# Single edits to a minibinder against a NIPSNAP domain-containing protein

The binder covered a mostly helical surface of its target, a NIPSNAP domain-containing protein from Sphingomonadales. Methionine side chains gave this patch a nonpolar centre, bordered by charged residues, a loop and part of a strand. The binder, a 77-residue miniprotein, met it with two helices and a loop.

Target sequence: MYLVARLELSYAGVMEFMTVAPKVREKMEARGCKMLHAMFQQVERLNTVIHIWDVPDANTYFAAVEALKTDPDFPEILSILARSVVDETLTLATDAPYAPVRS

Starting binder sequence: SPPMSPAELSERAKLVLKIAKQLVAEKGPDLSEEDRGKVLFAVAQHLIAEGDVFSDASMTEDEVRAEVEAAVDYVLQ

Modelled complex:
């Protein structure tokens, strides 16, 4: 199943976000949440990032996020996300029957 | 060329941010905080679209600085 995170960033926050986003990806992937896509929105709101996660279930995603709170890098991650992320929207989804086959 | 690892990308992004902040402060000293944020955003978009700083792990700090300076100059002209 997919967890789609839409993150609205402050203008100054885009570069700051990029300093920790790879670390967050690595730590989430270590806990079974595979990042399928990380995309910058090119129309509408340009300071928006879209992450698509392949997750076993929603509980796995939220458990991985909870585990970040005890990670040695968490103070840095939290500080930067608090300054750079204005809003976050989470959506759960599954494949439609017409979805392309992924290799 | 292999993609940059998560650790390499984080360290590169820190270097790029440090250099970009320094150059924007030096070249646009009269910018408001709001305008400084918009310039940094435009610099980030330019570097993602036109450069190698987020795709080439072999770049030296001097090479990174040169690309960031070119992006800042482009955005501020």
């Amino acid at each position: 199943m997919y967890l789609v995170a839409r993150l609205e960033l402050s203008y100054a926050g885009v570069m700051e976000f990029m300093t920790v986003a790879p670390k967050v990806r690595e730590k989430m992937e270590a806990r079974g949440c595979k990042m399928l896509h990380a995309m910058f929105q090119q129309v509408e709101r340009l300071n928006t990032v879209i992450h698509i996660w392949d997750v076993p279930d929603a509980n796995t995603y939220f458990a991985a996020v909870e585990a970040l709170k005890t990670d040695p890098d968490f103070p840095e991650i939290l500080s930067i996300l608090a300054r750079s992320v204005v809003d976050e929207t989470l959506t759960l989804a599954t494949d439609a029957p017409y979805a392309p086959v992924r290799s | 060329s292999p993609p940059m690892s998560p650790a390499e990308l984080s360290e590169r992004a820190k270097l790029v941010l440090k250099i970009a902040k320094q150059l924007v402060a030096e070249k646009g000293p009269d910018l408001s905080e709001e305008d400084r944020g918009k310039v940094l955003f435009a610099v980030a978009q330019h570097l993602i679209a036109e450069g190698d700083v987020f795709s080439d792990a072999s770049m030296t700090e001097d090479e990174v600085r040169a690309e960031v300076e070119a992006a800042v100059d482009y955005v501020l002209q």

All structures and binding effects described here were computed, not measured. Each candidate carried one edit and was compared with the working design, meaning the best binder up to that point.

## 1. Alanine 13 to serine

Binder Ala13, in the first helix, rested against target Met18 and Thr19. The predicted verdict on the serine variant was an equivalent binder. Ser13 kept both contacts and added a hydrogen bond to the Met18 backbone, which may only have repaid the cost of removing water from the hydroxyl. The edit was not kept.

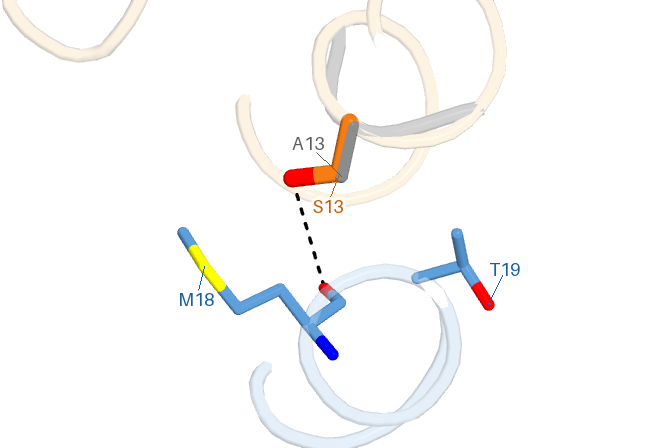
Alanine 13 to serine, with the old side chain in gray, the new one in orange, and target Met18 and Thr19 in blue. Each close-up shows one of several predicted models, with close polar atoms joined by dashes; the discussion ignores those that don't recur across predictions.

## 2. Lysine 38 to phenylalanine

In the binder's second helix, Lys38 lay against target Tyr11. With phenylalanine there, the binder was expected to bind about as tightly. Phe38 also met Tyr11, and binder Ile48 gained a contact with target Met18. The ring apparently offered little beyond lysine's long carbon chain, and Lys38 stayed.

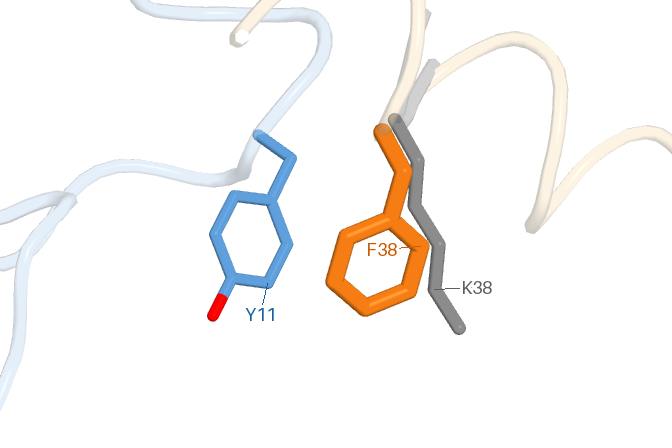
Lysine 38 to phenylalanine, beside target Tyr11.

## 3. Serine 10 to arginine

Binder Ser10, in the first helix, hydrogen-bonded to the backbone of target Thr19 and touched target Lys23. Incorporating arginine was predicted to reduce affinity. The candidate could not be placed reliably on the target, leaving its contacts unknown. Arginine may have forfeited the short hydrogen bond while bringing bulk and positive charge near Lys23. Serine was retained.

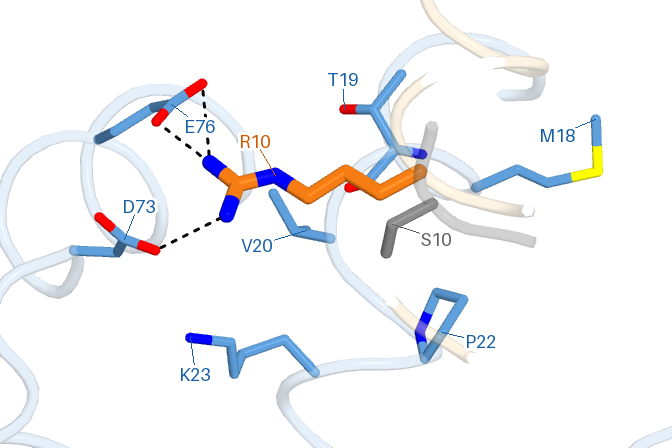
Serine 10 to arginine, among target residues including Thr19, Pro22, Lys23 and Glu76.

## 4. Phenylalanine 41 to serine

Binder Phe41, in the second helix, spanned target Tyr11, Val14, Leu46 and Asn47. Serine amounted to a neutral edit for modelled binding. Ser41 touched Tyr11 and hydrogen-bonded to Asn47, while binder Ser10 gained a contact with target Pro22. These gains may have offset the lost packing, or the ring may have contributed little overall. The working design was unchanged.

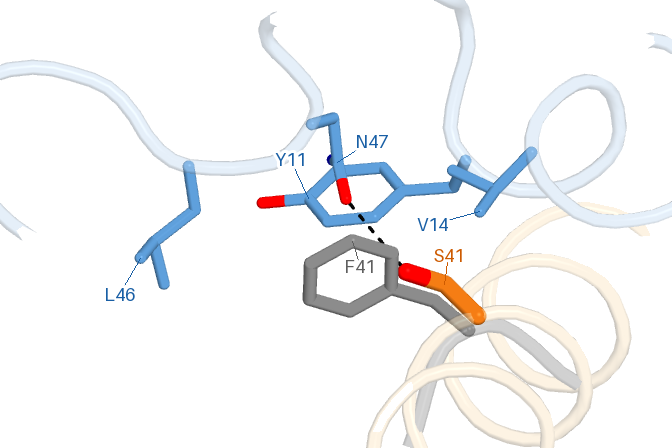
Phenylalanine 41 to serine, with target Tyr11, Val14, Leu46 and Asn47.

## 5. Alanine 49 to glutamine

Binder Ala49, in the second helix, had no consistent contact with the target. What glutamine did, in essence, was leave predicted binding as it was. Gln49 only grazed target Gln42, suggesting a position too peripheral to matter much, and the edit was set aside.

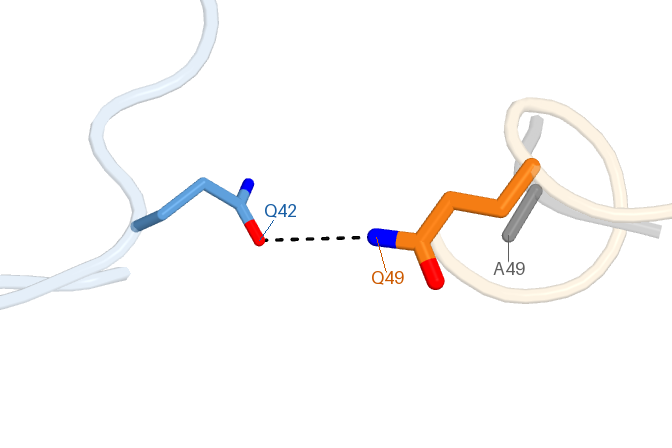
Alanine 49 to glutamine, near target Gln42.

## 6. Alanine 13 to glycine

This edit removed the methyl group of binder Ala13, which sat against target Met18 and Thr19. The computed verdict was an impaired binder. Gly13 lost Met18 and scarcely reached Thr19. Since serine had been tolerated, the position probably needed a small side chain to fill the gap, and glycine may also have loosened the helix. Alanine stayed.

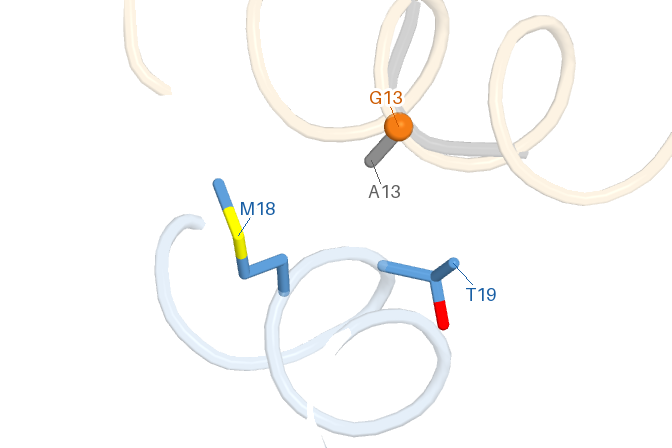
Alanine 13 to glycine, with target Met18 and Thr19.

## 7. Phenylalanine 41 to proline

Proline replaced the binder ring that contacted target Tyr11, Val14, Leu46 and Asn47. With this edit, the binder was expected to bind far less tightly, and no dependable bound arrangement emerged. Loss of the ring was an unlikely cause, given the serine result. More plausibly, proline, which lacks the backbone amide hydrogen used in helical hydrogen bonds, distorted the second helix. The candidate was dropped.

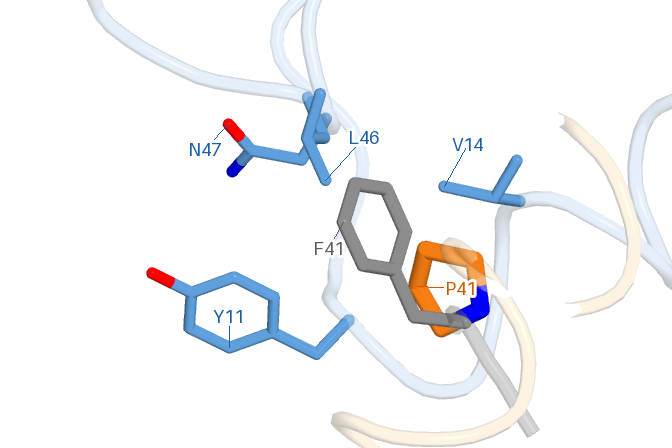
Phenylalanine 41 to proline, with target Tyr11, Val14, Leu46 and Asn47.

## 8. Leucine 9 to glutamine

Binder Leu9, early in the first helix, leaned on target Pro22. Incorporating glutamine was predicted to boost affinity. Gln9 still met Pro22, while binder Val16 lost its contact with target Met15, so the contacts did not explain the gain. A polar tip may have suited the edge of the interface better. Gln9 entered the working design.

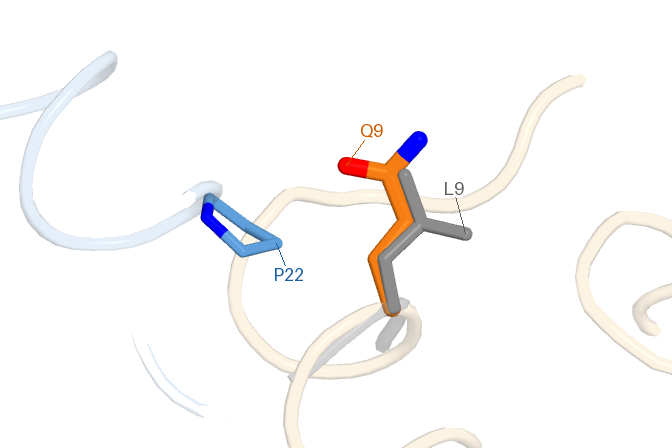
Leucine 9 to glutamine, beside target Pro22.

## 9. Alanine 49 to isoleucine

Binder Ala49, without a steady partner on the target, gave way to a branched nonpolar residue. The edit proved neutral for computed binding. Like glutamine before it, Ile49 merely brushed target Gln42, again suggesting that little was within reach. It was not carried forward.

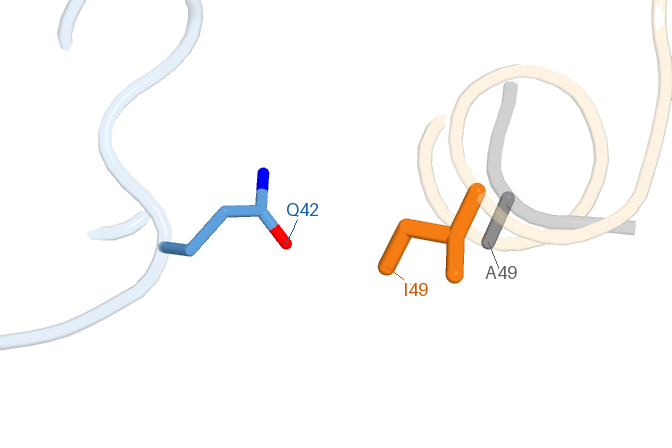
Alanine 49 to isoleucine, near target Gln42.

## 10. Phenylalanine 54 to tyrosine

Phe54, in a binder loop, lay against target Met18. The effect of tyrosine was to boost predicted binding. Tyr54 preserved that contact, and binder Val16 again met target Met15. The hydroxyl made no evident bond to the target, so any benefit was probably indirect, perhaps through better solvation or seating of the loop. Tyr54 joined Gln9 in the working design.

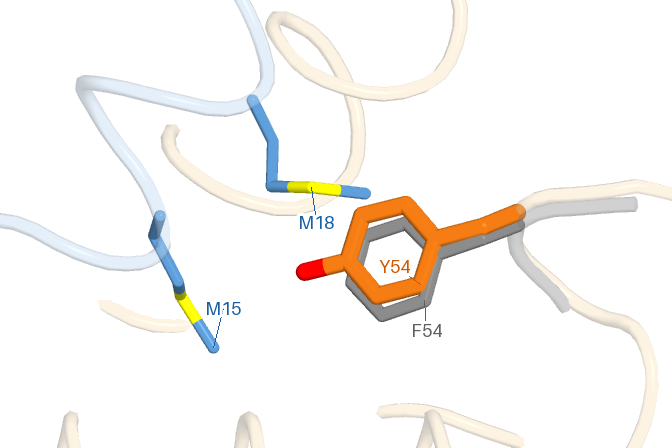
Phenylalanine 54 to tyrosine, with target Met15 and Met18.

## 11. Lysine 14 to arginine

Binder Lys14, in the first helix, touched target Thr19 and formed a salt bridge with target Glu76, close to the like charge of target Lys23. The arginine variant was predicted to be an equivalent binder. Arg14 reproduced these interactions, presumably with a similar balance of attraction and repulsion. Lysine was retained.

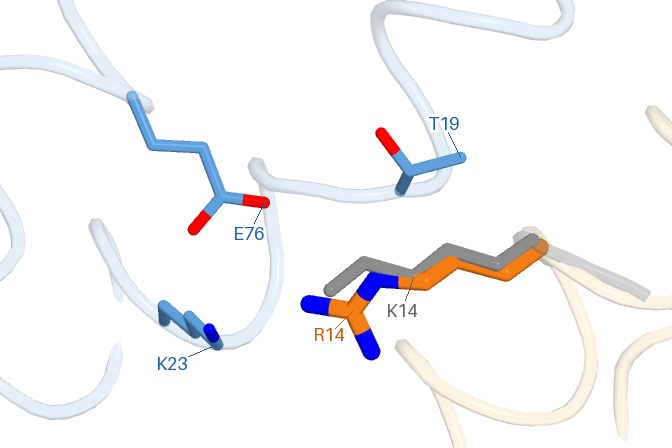
Lysine 14 to arginine, with target Thr19, Lys23 and Glu76.

## 12. Alanine 20 to isoleucine

Ala20, in the first helix, was among the binder residues surrounding target Met15. With isoleucine, the binder was expected to bind much less tightly. Ile20 still touched Met15, but in the binder's second helix Val43 lost that methionine and Lys38 lost target Tyr11. The added bulk probably pushed this helix out of register with the target surface. The edit was rejected.

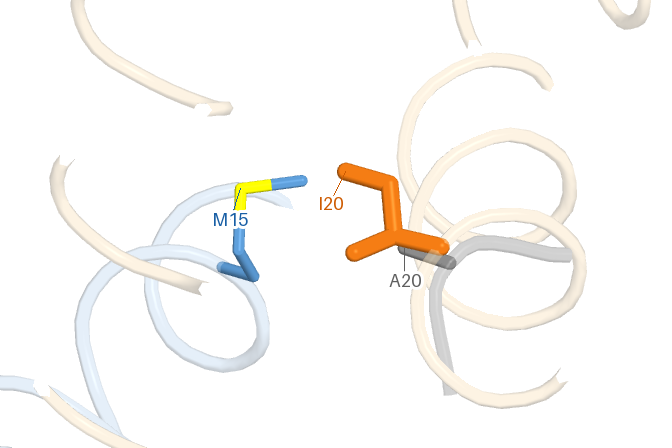
Alanine 20 to isoleucine, beside target Met15.

## 13. Valine 16 to isoleucine

Binder Val16, one helical turn before Ala20, also contacted target Met15. Incorporating isoleucine was not predicted to alter affinity appreciably. Although larger, Ile16 made only marginal contact with Met15, which suggested that this particular contact counted for little. Valine stayed.

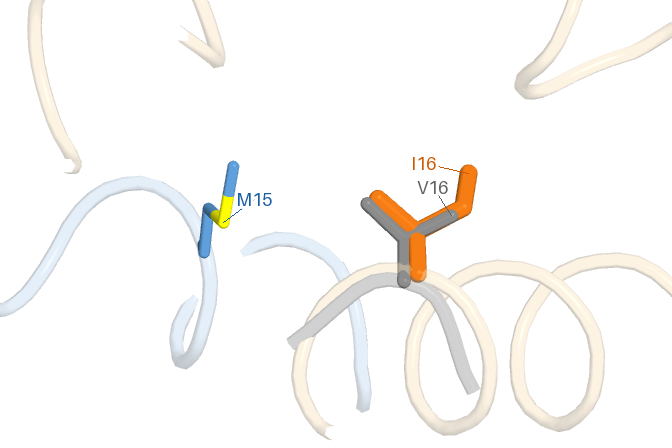
Valine 16 to isoleucine, beside target Met15.

## 14. Glutamine 9 to glycine

This edit removed the side chain of binder Gln9, which rested on target Pro22. It represented a downgrade to modelled binding. Gly9 only skimmed target Met18 and Pro22. Leucine and glutamine had both covered the proline, so lost packing and a more flexible helix were likely causes. The working design kept Gln9.

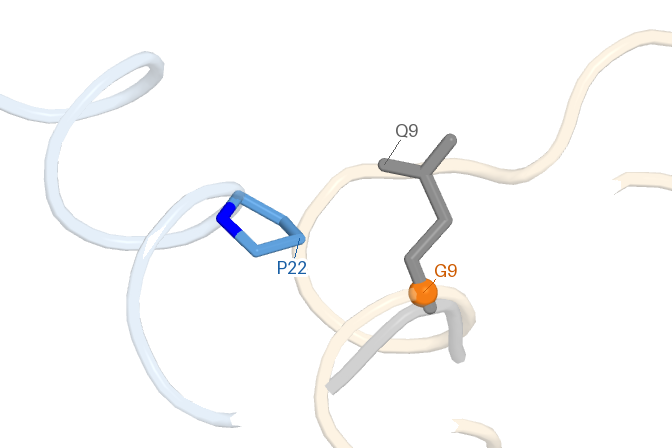
Glutamine 9 to glycine, beside target Pro22.

## 15. Phenylalanine 41 to aspartate

A negative charge replaced binder Phe41 next to target Tyr11, Val14, Leu46 and Asn47. Aspartate essentially left predicted binding as it was. Asp41 lay against Asn47 and hydrogen-bonded both to it and to the backbone of target Ala12. As with serine, polar bonds seemed to substitute for the ring's packing without a net gain. The edit was not adopted.

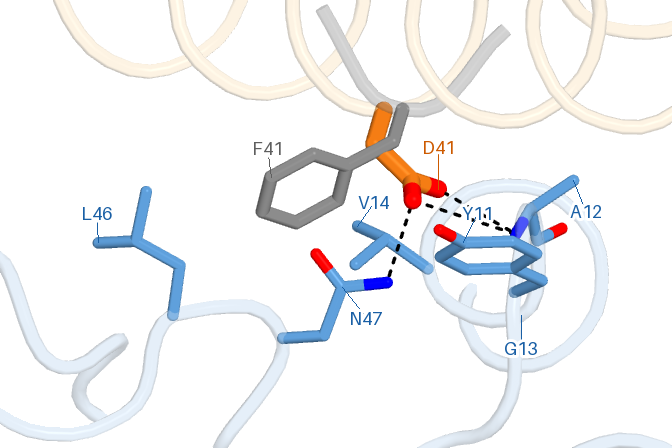
Phenylalanine 41 to aspartate, among target residues including Tyr11, Ala12, Val14 and Asn47.

## 16. Phenylalanine 41 to alanine

Binder Phe41, still in contact with target Tyr11, Val14, Leu46 and Asn47, was trimmed to a methyl side chain. The predicted verdict was an improved binder. Ala41 retained Tyr11 and Val14, and binder Gln45 gained a hydrogen bond to Asn47. Alanine may have made room for that bond while favoring the helix more than serine, aspartate or proline did. Ala41 was added to the working design.

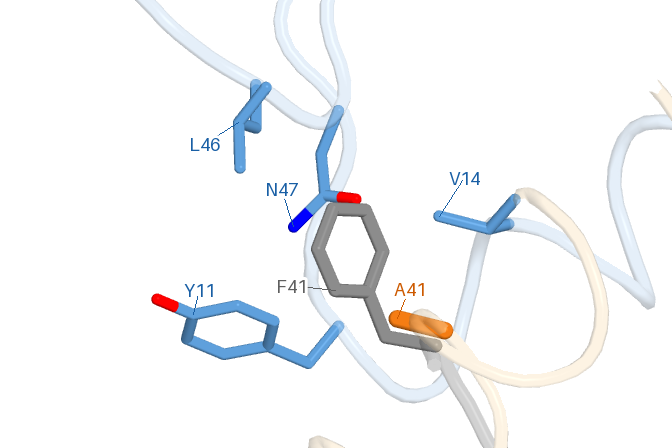
Phenylalanine 41 to alanine, with target Tyr11, Val14, Leu46 and Asn47.

## 17. Leucine 47 to lysine

Binder Leu47, in the second helix, made only glancing contact with target Met15. With lysine, the binder was expected to bind less tightly. Lys47 found no stable target partner. Elsewhere in the binder, Leu40 gained and Val16 lost contact with Met15, and Gln45 met target Phe40. These shifts suggested that the charge had disturbed nonpolar packing between the binder's helices. Leucine was retained.

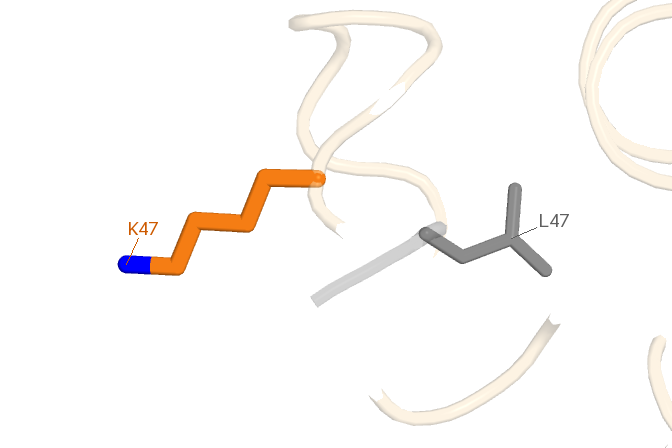
Leucine 47 to lysine, with the old binder laid onto the new pose and no target residue near enough to be drawn.

## The final design

The best design came from candidate 16 and combined leucine 9 to glutamine, phenylalanine 54 to tyrosine and phenylalanine 41 to alanine. It was predicted to bind far better than the starting binder, and its interface was modelled with confidence.

Final binder sequence: SPPMSPAEQSERAKLVLKIAKQLVAEKGPDLSEEDRGKVLAAVAQHLIAEGDVYSDASMTEDEVRAEVEAAVDYVLQ

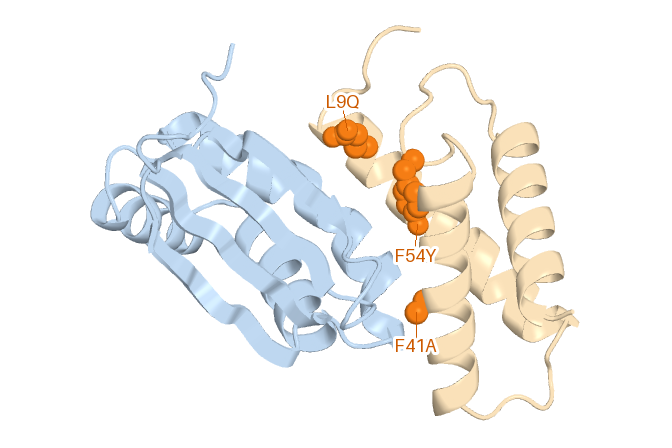
The final complex, with the target in pale blue, the binder in pale orange and the side chains that differ from the start as orange spheres.

## What this target wants from a binder

The predictions favored a close nonpolar fit around target Met15, supplied by binder Val16, Leu17, Ala20, Val43 and Ala44, with Leu47 nearby. Small side chains were preferred at several binder positions: alanine at 20, alanine or serine at 13 against target Met18 and Thr19, and alanine at 41 against target Tyr11 and Val14. At 41, the wider reach of phenylalanine brought no predicted advantage.

Around this centre, the favored binder placed Gln9 on target Pro22, Tyr54 on target Met18 and Ile48 on target Phe40. Its Ser10 hydrogen-bonded to the backbone of target Thr19, and its Gln45 to target Asn47. Either lysine or arginine served at binder position 14 opposite target Glu76, as did lysine or phenylalanine at 38 against target Tyr11, while enlarging position 49 gained nothing.

The predictions disfavored glycine at binder positions 9 and 13, arginine at 10 and lysine at 47. They weighed most heavily against the bulk of isoleucine at 20 and a helix-breaking proline at 41.